Student: The target is a HIRAN domain-containing protein from Alkalibacterium.

Target sequence: MGIFDFFKGKDKERPQNQTEETSNSEQASIQYETKLTAHELKAGQDTIDQVVQTMVEEDPFKQYYKGKSLEDMTPLTSRLYKYEAITTVNVDFDSQEKNRILVVVEGTPLGYVPEEKANAIQEHQKKYLLTAFVYVTGGPYIEYNKEQEKAVEDSSPLGLDIFVQFT

Starting minibinder: MEELKRNLKKFFKKFKRRMEKLFEKYDVDLEEELRELVRIYEEVKNRDYKSKEELFRAMYELAYHMGTFYEMVAAEAKIKIAERAANQ

Folding the sequences together gives this model.
């Protein structure tokens, strides 16, 4: 998976009839990958909320709820977060010392990568190209409540998932 | 529609800036290809749209071209990274 997945706006909910020739090169090129979370970086909730607000405001597609609404919810529908299609590639890994990497998303520092993962990232940067992208987690959501027999709205704390890939 | 176009402009400019950083960091020369991508962006920005759906389709087309461009930049950057590793 590369930077291009969020540009295409694709997920599994849309059936695709595709010719099978380009996916091989994407899969074959990933040498190492890992995931970081804003909480793992020790980012405060206010900082996470600010970054998410920026990402939401500046996302050009704004596919809230993946384009669905309360009327689309059935007892078979999984919980659907408002921002789960909101993403950015504006993430930097600021490395001044061995095993010490500051993660910056949309210009806002989130915190330092845990030492073991920082070492892995810095070692792979010596041979491979780092690509990263960020998704919003948590936040406002809708889900079908079987007891009330209707779709309901609620929320959970916002978060950020940062995917790091080396190719 | 004007809000979507403003957000598209910000998105494209951020992407262009990130590509230019990669050009500088890895001594990549894809300026002609970047000019073509800018031309595609300008055409999408300036097109008359009859609906939001039509605009979204054009925005997805632009994102595909941006992705293809990134793949070219990444390929060149990987060559430079390998050269630097070999010269240690």
């Amino acid at each position: 998976m590369g930077i291009f997945d969020f540009f295409k706006g694709k997920d599994k909910e849309r059936p695709q009839n595709q010719t099978e020739e380009t996916s091989n090169s994407e899969q074959a090129s990933i040498q190492y990958e890992t995931k970081l979370t804003a909480h793992e970086l020790k980012a405060g909730q206010d900082t996470i909320d600010q970054v998410v607000q920026t990402m939401v405001e500046e996302d050009p597609f704004k596919q809230y709820y993946k384009g669905k609404s309360l009327e689309d919810m059935t007892p078979l529908t999984s919980r659907l977060y408002k921002y789960e299609a909101i993403t950015t590639v504006n993430v930097d890994f600021d490395s001044q010392e061995k095993n010490r990497i500051l993660v910056v998303v949309e210009g806002t520092p989130l915190g330092y990568v845990p030492e073991e993962k920082a070492n892995a990232i810095q070692e792979h940067q010596k041979k491979y190209l780092l690509t990263a992208f960020v998704y919003v987690t948590g936040g406002p959501y809708i889900e079908y409540n079987k007891e009330q027999e209707k779709a309901v709205e609620d929320s959970s704390p916002l978060g950020l998932d940062i995917f790091v890939q080396f190719t | 529609m004007e809000e979507l176009k403003r957000n598209l402009k910000k998105f494209f400019k951020k992407f262009k800036r990130r590509m230019e950083k990669l050009f500088e960091k890895y001594d990549v020369d894809l300026e002609e290809e970047l000019r073509e991508l800018v031309r595609i962006y300008e055409e999408v920005k300036n097109r008359d749209y009859k609906s939001k759906e039509e605009l979204f389709r054009a925005m997805y087309e632009l994102a595909y071209h941006m992705g293809t461009f990134y793949e070219m930049v990444a390929a060149e950057a990987k060559i430079k990274i390998a050269e630097r590793a070999a010269n240690q």

Tutor: All structures and binding outcomes here are computed predictions, not measurements.

Student: How does a candidate with binder swaps M59W and M66Y compare with the start in affinity?

Tutor: It is predicted to fall short, so the start remains the current lead. W59 meets target P60 and F61 as methionine does, but Y66 only grazes target F7, which M66 rests against. The larger rings apparently add no useful packing.

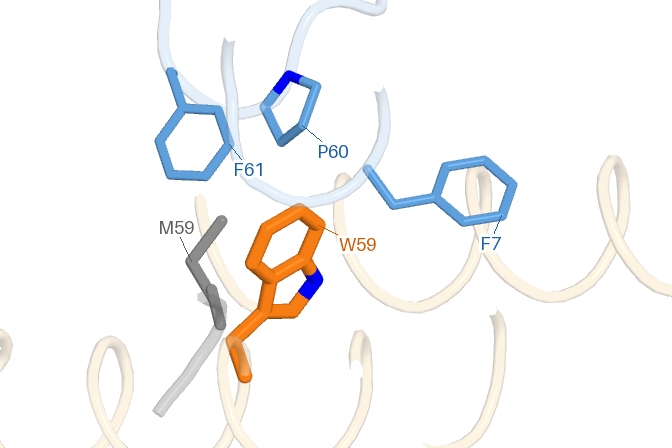
M59W beside target F7, P60 and F61, with the old side chain gray, the new one orange and target residues blue. Throughout, dashed lines are the polar contacts of just the one model drawn; a bond that most other predictions lack is treated as absent in the text.

Student: Will N7A and F11W let the binder engage the target more strongly?

Tutor: Yes, in the prediction, and this becomes the current lead. In helix 1, A7 keeps target P60 and adds E58, while W11 keeps P60 and trades target F6 and F7 for F61. Binder K10 gains a salt bridge to target E58, and binder L4 and K14 reach target K62 and N90. The pair may seat the helix better.

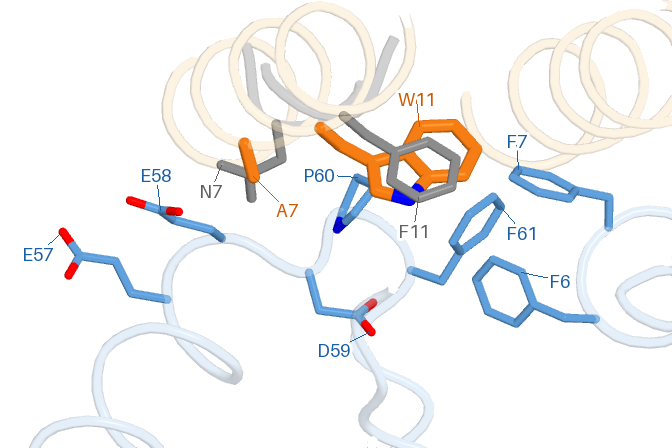
F11W and N7A near target F6, F7 and E57 through F61.

Student: Are L8W and F15V tolerated without loss of affinity?

Tutor: No, predicted affinity drops. W8 simply retains leucine's contact with target P60, while V15 loses phenylalanine's hold on target F7. Binder M66 also leaves F7, suggesting poorer cover for that hydrophobic ring.

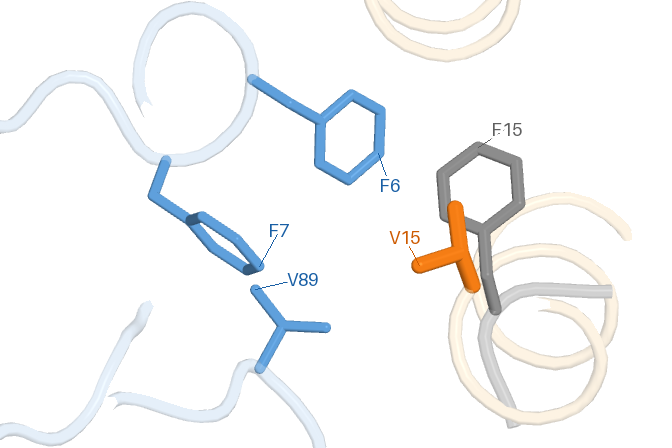
F15V near target F6, F7 and V89.

Student: How does R18Q with A63R compare with the current lead?

Tutor: It is predicted to outperform it, and both swaps carry forward. Q18 replaces arginine's salt bridge to target D92 with a hydrogen bond and still bonds to the target's V91 backbone, though no longer to V89 or N90. In helix 3, where alanine hardly reaches, R63 lies against target F6, F7 and F61 and hydrogen-bonds to F6's backbone. Filling that space plausibly helps, but neither swap is tested alone.

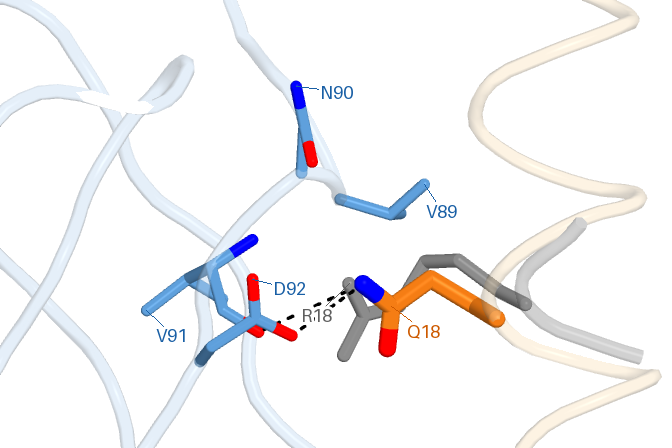
R18Q beside target V89, N90, V91 and D92.

Student: Will Y60F and E71Q strengthen engagement?

Tutor: No, modelled binding is about as strong, so the current lead stays. F60 meets target F61 as tyrosine does, suggesting the hydroxyl is dispensable. Q71 gives up target F4 and the salt bridge to target K8, at little apparent cost.

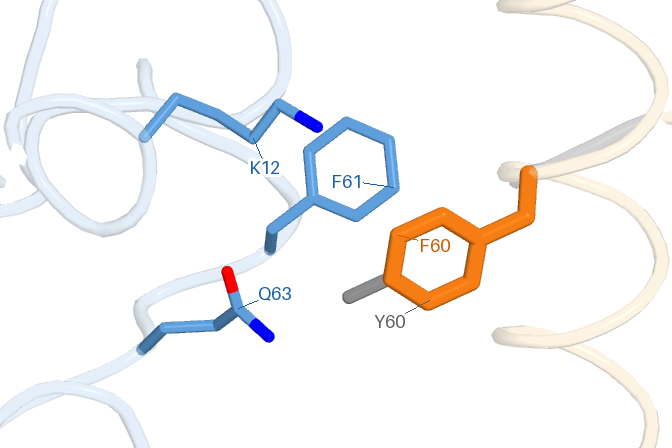
Y60F near target K12, F61 and Q63.

Student: Are E3P and Y64K tolerated?

Tutor: Yes, with predicted affinity essentially unchanged, though neither is kept. Binder position 3 hardly engages the target either way. K64 loses tyrosine's hydrogen bonds to target F7 and K8, so those seem expendable.

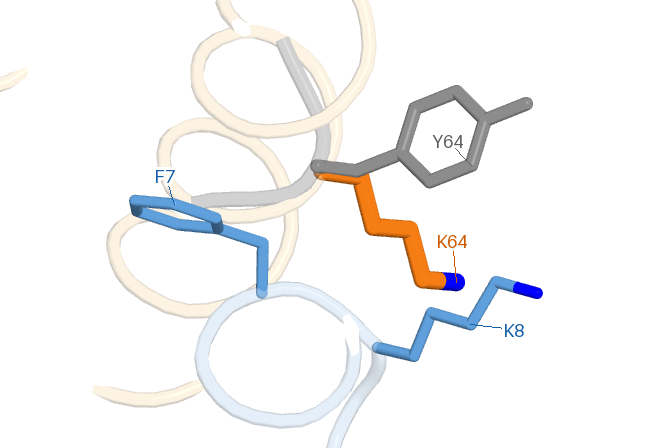
Y64K beside target F7 and K8.

Student: How does the K14H and Y26I candidate compare?

Tutor: It falls far short in predicted affinity. No reliable bound arrangement emerges, so its contacts are unknown. In the current lead, K14 forms salt bridges with target E58 and E106, and Y26 leans on target L129. Histidine, shorter and mostly neutral, probably replaces lysine poorly.

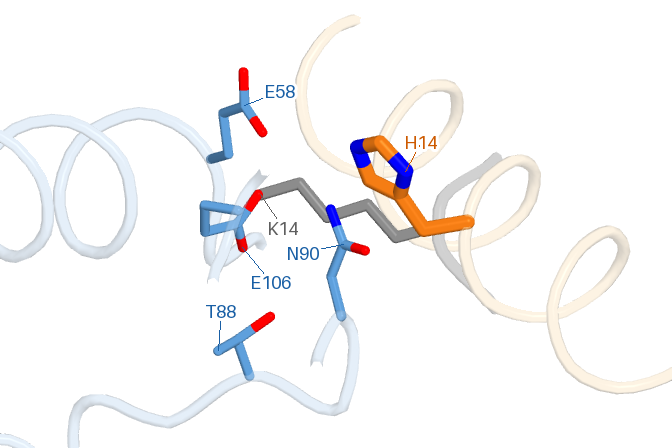
K14H with target E58, T88, N90 and E106.

Student: Will G67Q and A77Y make the binder hold more strongly?

Tutor: No, it is expected to hold far less strongly. Q67 reaches target F4, and Y77 adds target Y128 to alanine's L129 contact. However, binder R63 loses its bond to target F6, and binder Y64 and T68 release target K8. Extra bulk may unsettle helix 3.

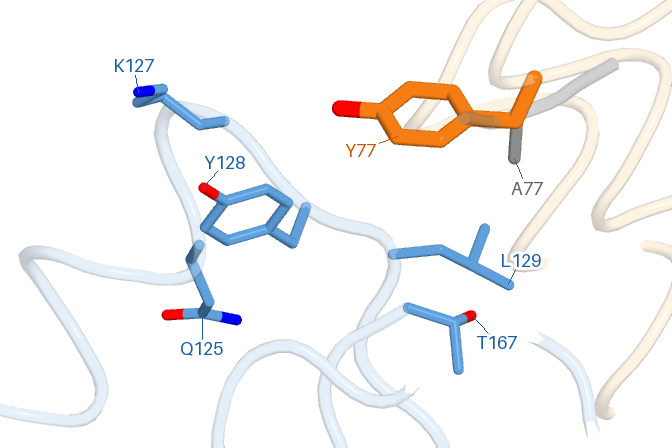
A77Y near target K127, Y128 and L129, with the old binder laid onto the new pose.

Student: Can the binder take K10I and K14E without losing affinity?

Tutor: No, computed affinity falls sharply. Both lysines' salt bridges disappear: I10 merely touches target E58, and E14 hydrogen-bonds to target N90 instead. A negative charge near target E58 and E106 is probably repelled.

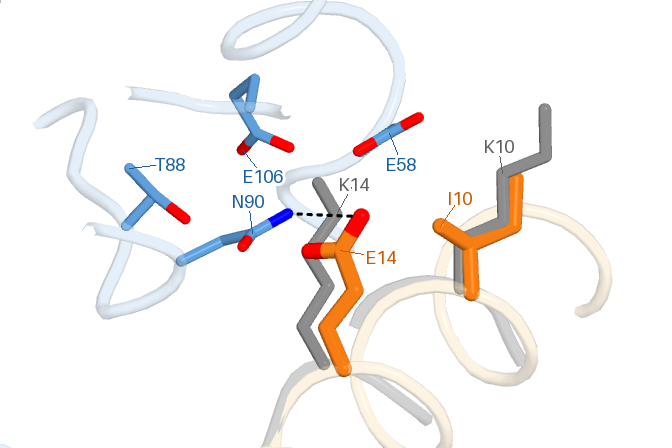
K14E and K10I near target E58, T88, N90 and E106.

Student: How does K14V with F56M measure up?

Tutor: It is predicted to trail the current lead. V14 touches target V89 and N90 but cannot form lysine's salt bridges. M56 only brushes target F61, where phenylalanine sits snugly. Either loss could matter.

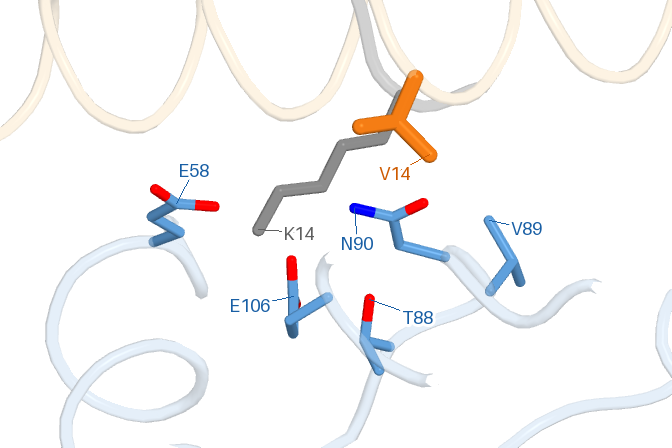
K14V near target E58, V89, N90 and E106.

Student: Will K14Q and Y64W tighten binding?

Tutor: No, predicted binding weakens. Q14 still reaches target E58 and E106, but through hydrogen bonds rather than salt bridges. W64 stays against target K8 without tyrosine's hydrogen bonds. Since Y64K appears tolerated, the missing charge at 14 is the likelier cause.

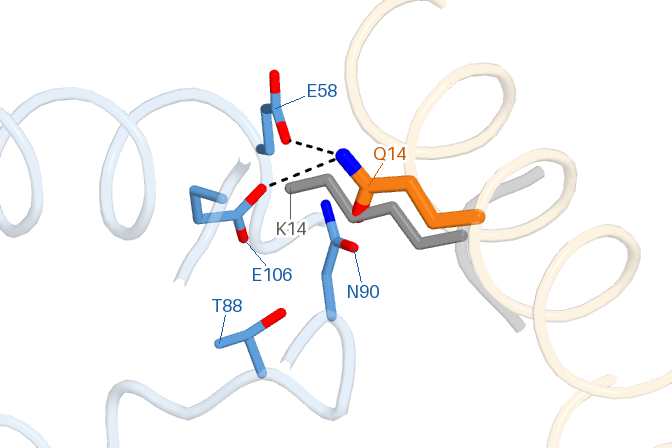
K14Q beside target E58, T88, N90 and E106.

Student: Is affinity preserved with A74R and A77M?

Tutor: No, the predicted loss is large. R74 reaches target I3 and L129 where alanine makes little contact, and M77 stays on L129. The binder shifts, and helix 1 loses contacts with target E58, P60 and E106, suggesting the longer side chains do not fit the original arrangement.

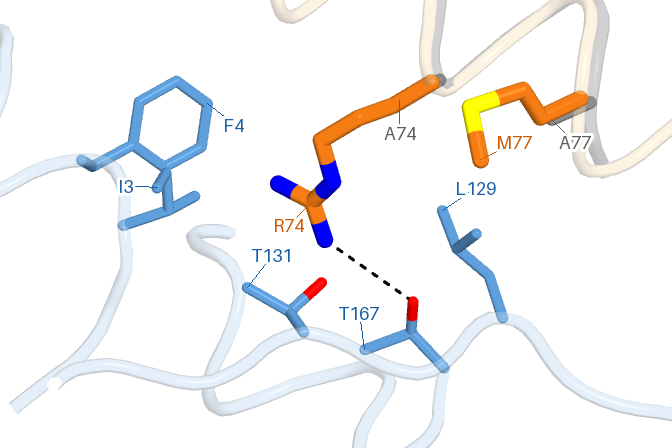
A74R and A77M near target I3, F4, L129, T131 and T167.

Student: Where do F56L and I81F stand against the current lead?

Tutor: Below it in predicted affinity. L56 still meets target F61, and F81 still spans target K127, Y128 and L129. Binder Q18 loses its bond to target V91 and binder K78 leaves L129, but the swapped residues' own contacts don't explain the result.

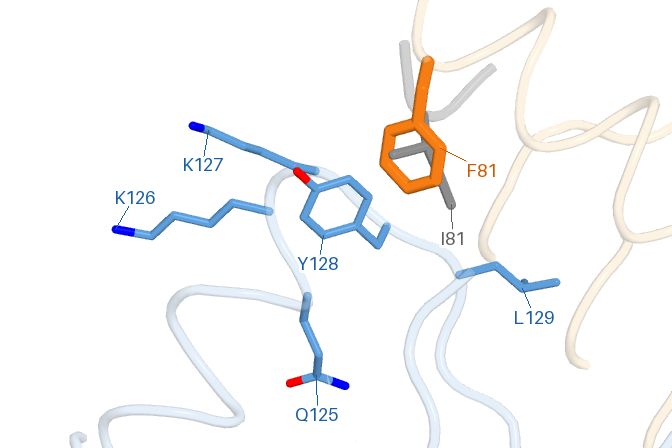
I81F beside target Q125 through L129.

Student: Will A7V and I81V give a stronger grip?

Tutor: No, the modelled grip is weaker. Both valines keep their predecessors' partners, but binder K14 loses packing against target N90 and E106, and binder Q18 against target V89. Helix 1 may sit less well.

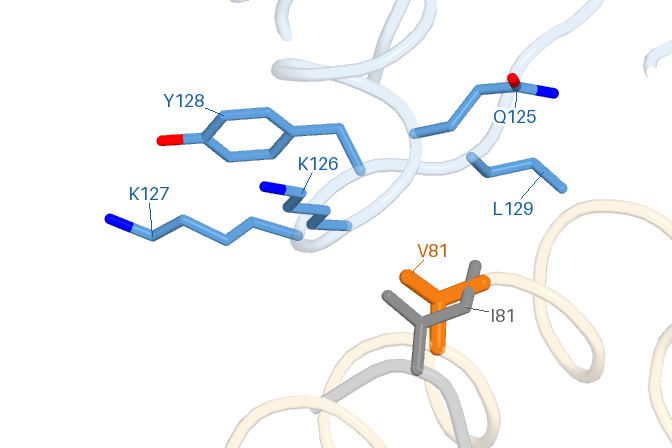
I81V beside target Q125 through L129.

Student: Does the binder tolerate Q18F and G67W?

Tutor: No, it loses predicted affinity. F18 exchanges hydrogen bonds to target V91 and D92 for hydrophobic contact with target I3 and F4. W67 also reaches F4, unlike glycine, while binder Y64, T68 and E71 lose contacts with target K8. As with G67Q, crowding is plausible.

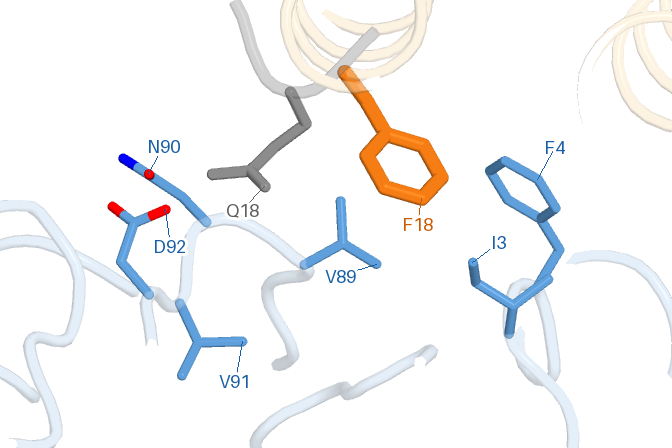
Q18F near target I3, F4 and V89 through D92.

Student: How does the L22Y and A74V candidate compare?

Tutor: Its predicted affinity is far lower. Both positions go from glancing to closer contact: Y22 meets target L129 and hydrogen-bonds to the target's L130 backbone, while V74 meets target F4 and L129. These gains leave the drop unexplained.

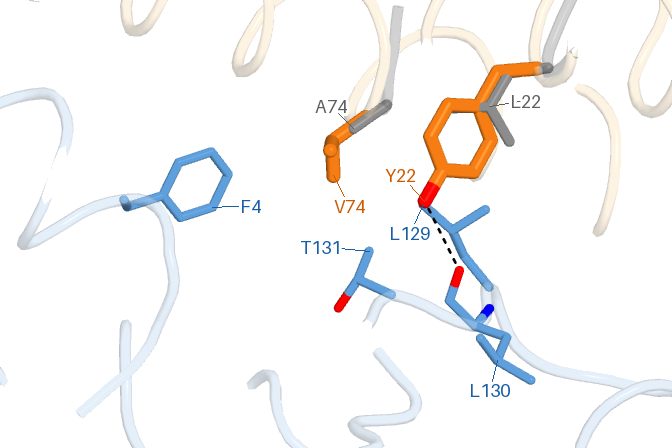
L22Y and A74V near target F4, L129, L130 and T131.

Student: Will E71Q and A74M engage the target more strongly?

Tutor: No, far less strongly, by prediction. Q71 loses the salt bridge to target K8, M74 presses against target L129, and helix 1 loses contacts with target E58 and D92. Because E71Q appears harmless alongside Y60F, suspicion falls on enlarging A74.

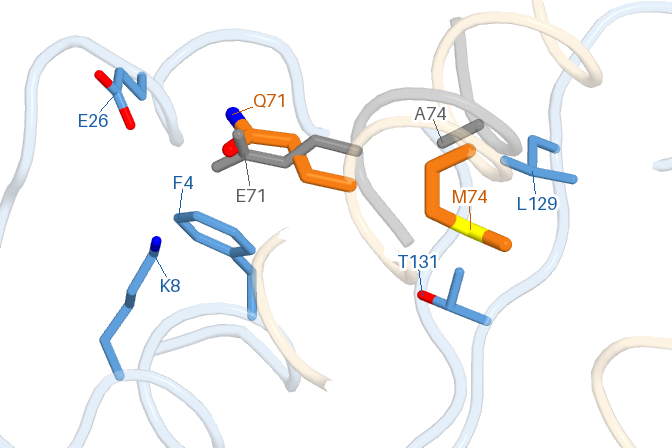
E71Q and A74M near target F4, K8, E26, L129 and T131.

Student: Which design is best overall?

Tutor: The candidate carrying N7A, F11W, R18Q and A63R. It is predicted to bind far better than the start, with a confidently modelled interface.

Final sequence: MEELKRALKKWFKKFKRQMEKLFEKYDVDLEEELRELVRIYEEVKNRDYKSKEELFRAMYELRYHMGTFYEMVAAEAKIKIAERAANQ

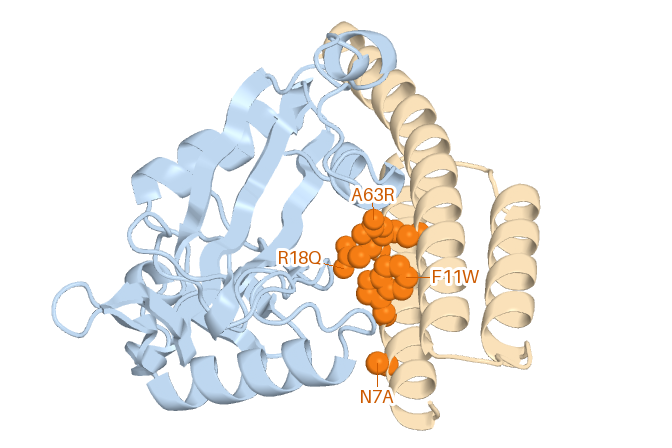
The final complex, with the target pale blue, the binder pale orange and side chains that differ from the start as orange spheres.

Student: What does this target want from a binder?

Tutor: The swaps come in pairs, so single-position lessons are inferences. On helix 1, the predictions favor lysine at 14, facing target E58 and E106, and probably at 10. They also favor small A7 and aromatic W11 around target P60, aromatic F15 against target F7, and polar Q18 by target V91 and D92.

On helix 3, they favor R63 reaching across target F6, F7 and F61, supported by hydrophobic F56, M59 and M66, with I81 against target K127 through L129. Binder positions 3, 64 and 71 look more forgiving, as does losing the hydroxyl at 60.

They argue against removing the positive charge at 14 or enlarging binder G67, A74 and A77, even when a bigger side chain adds contacts.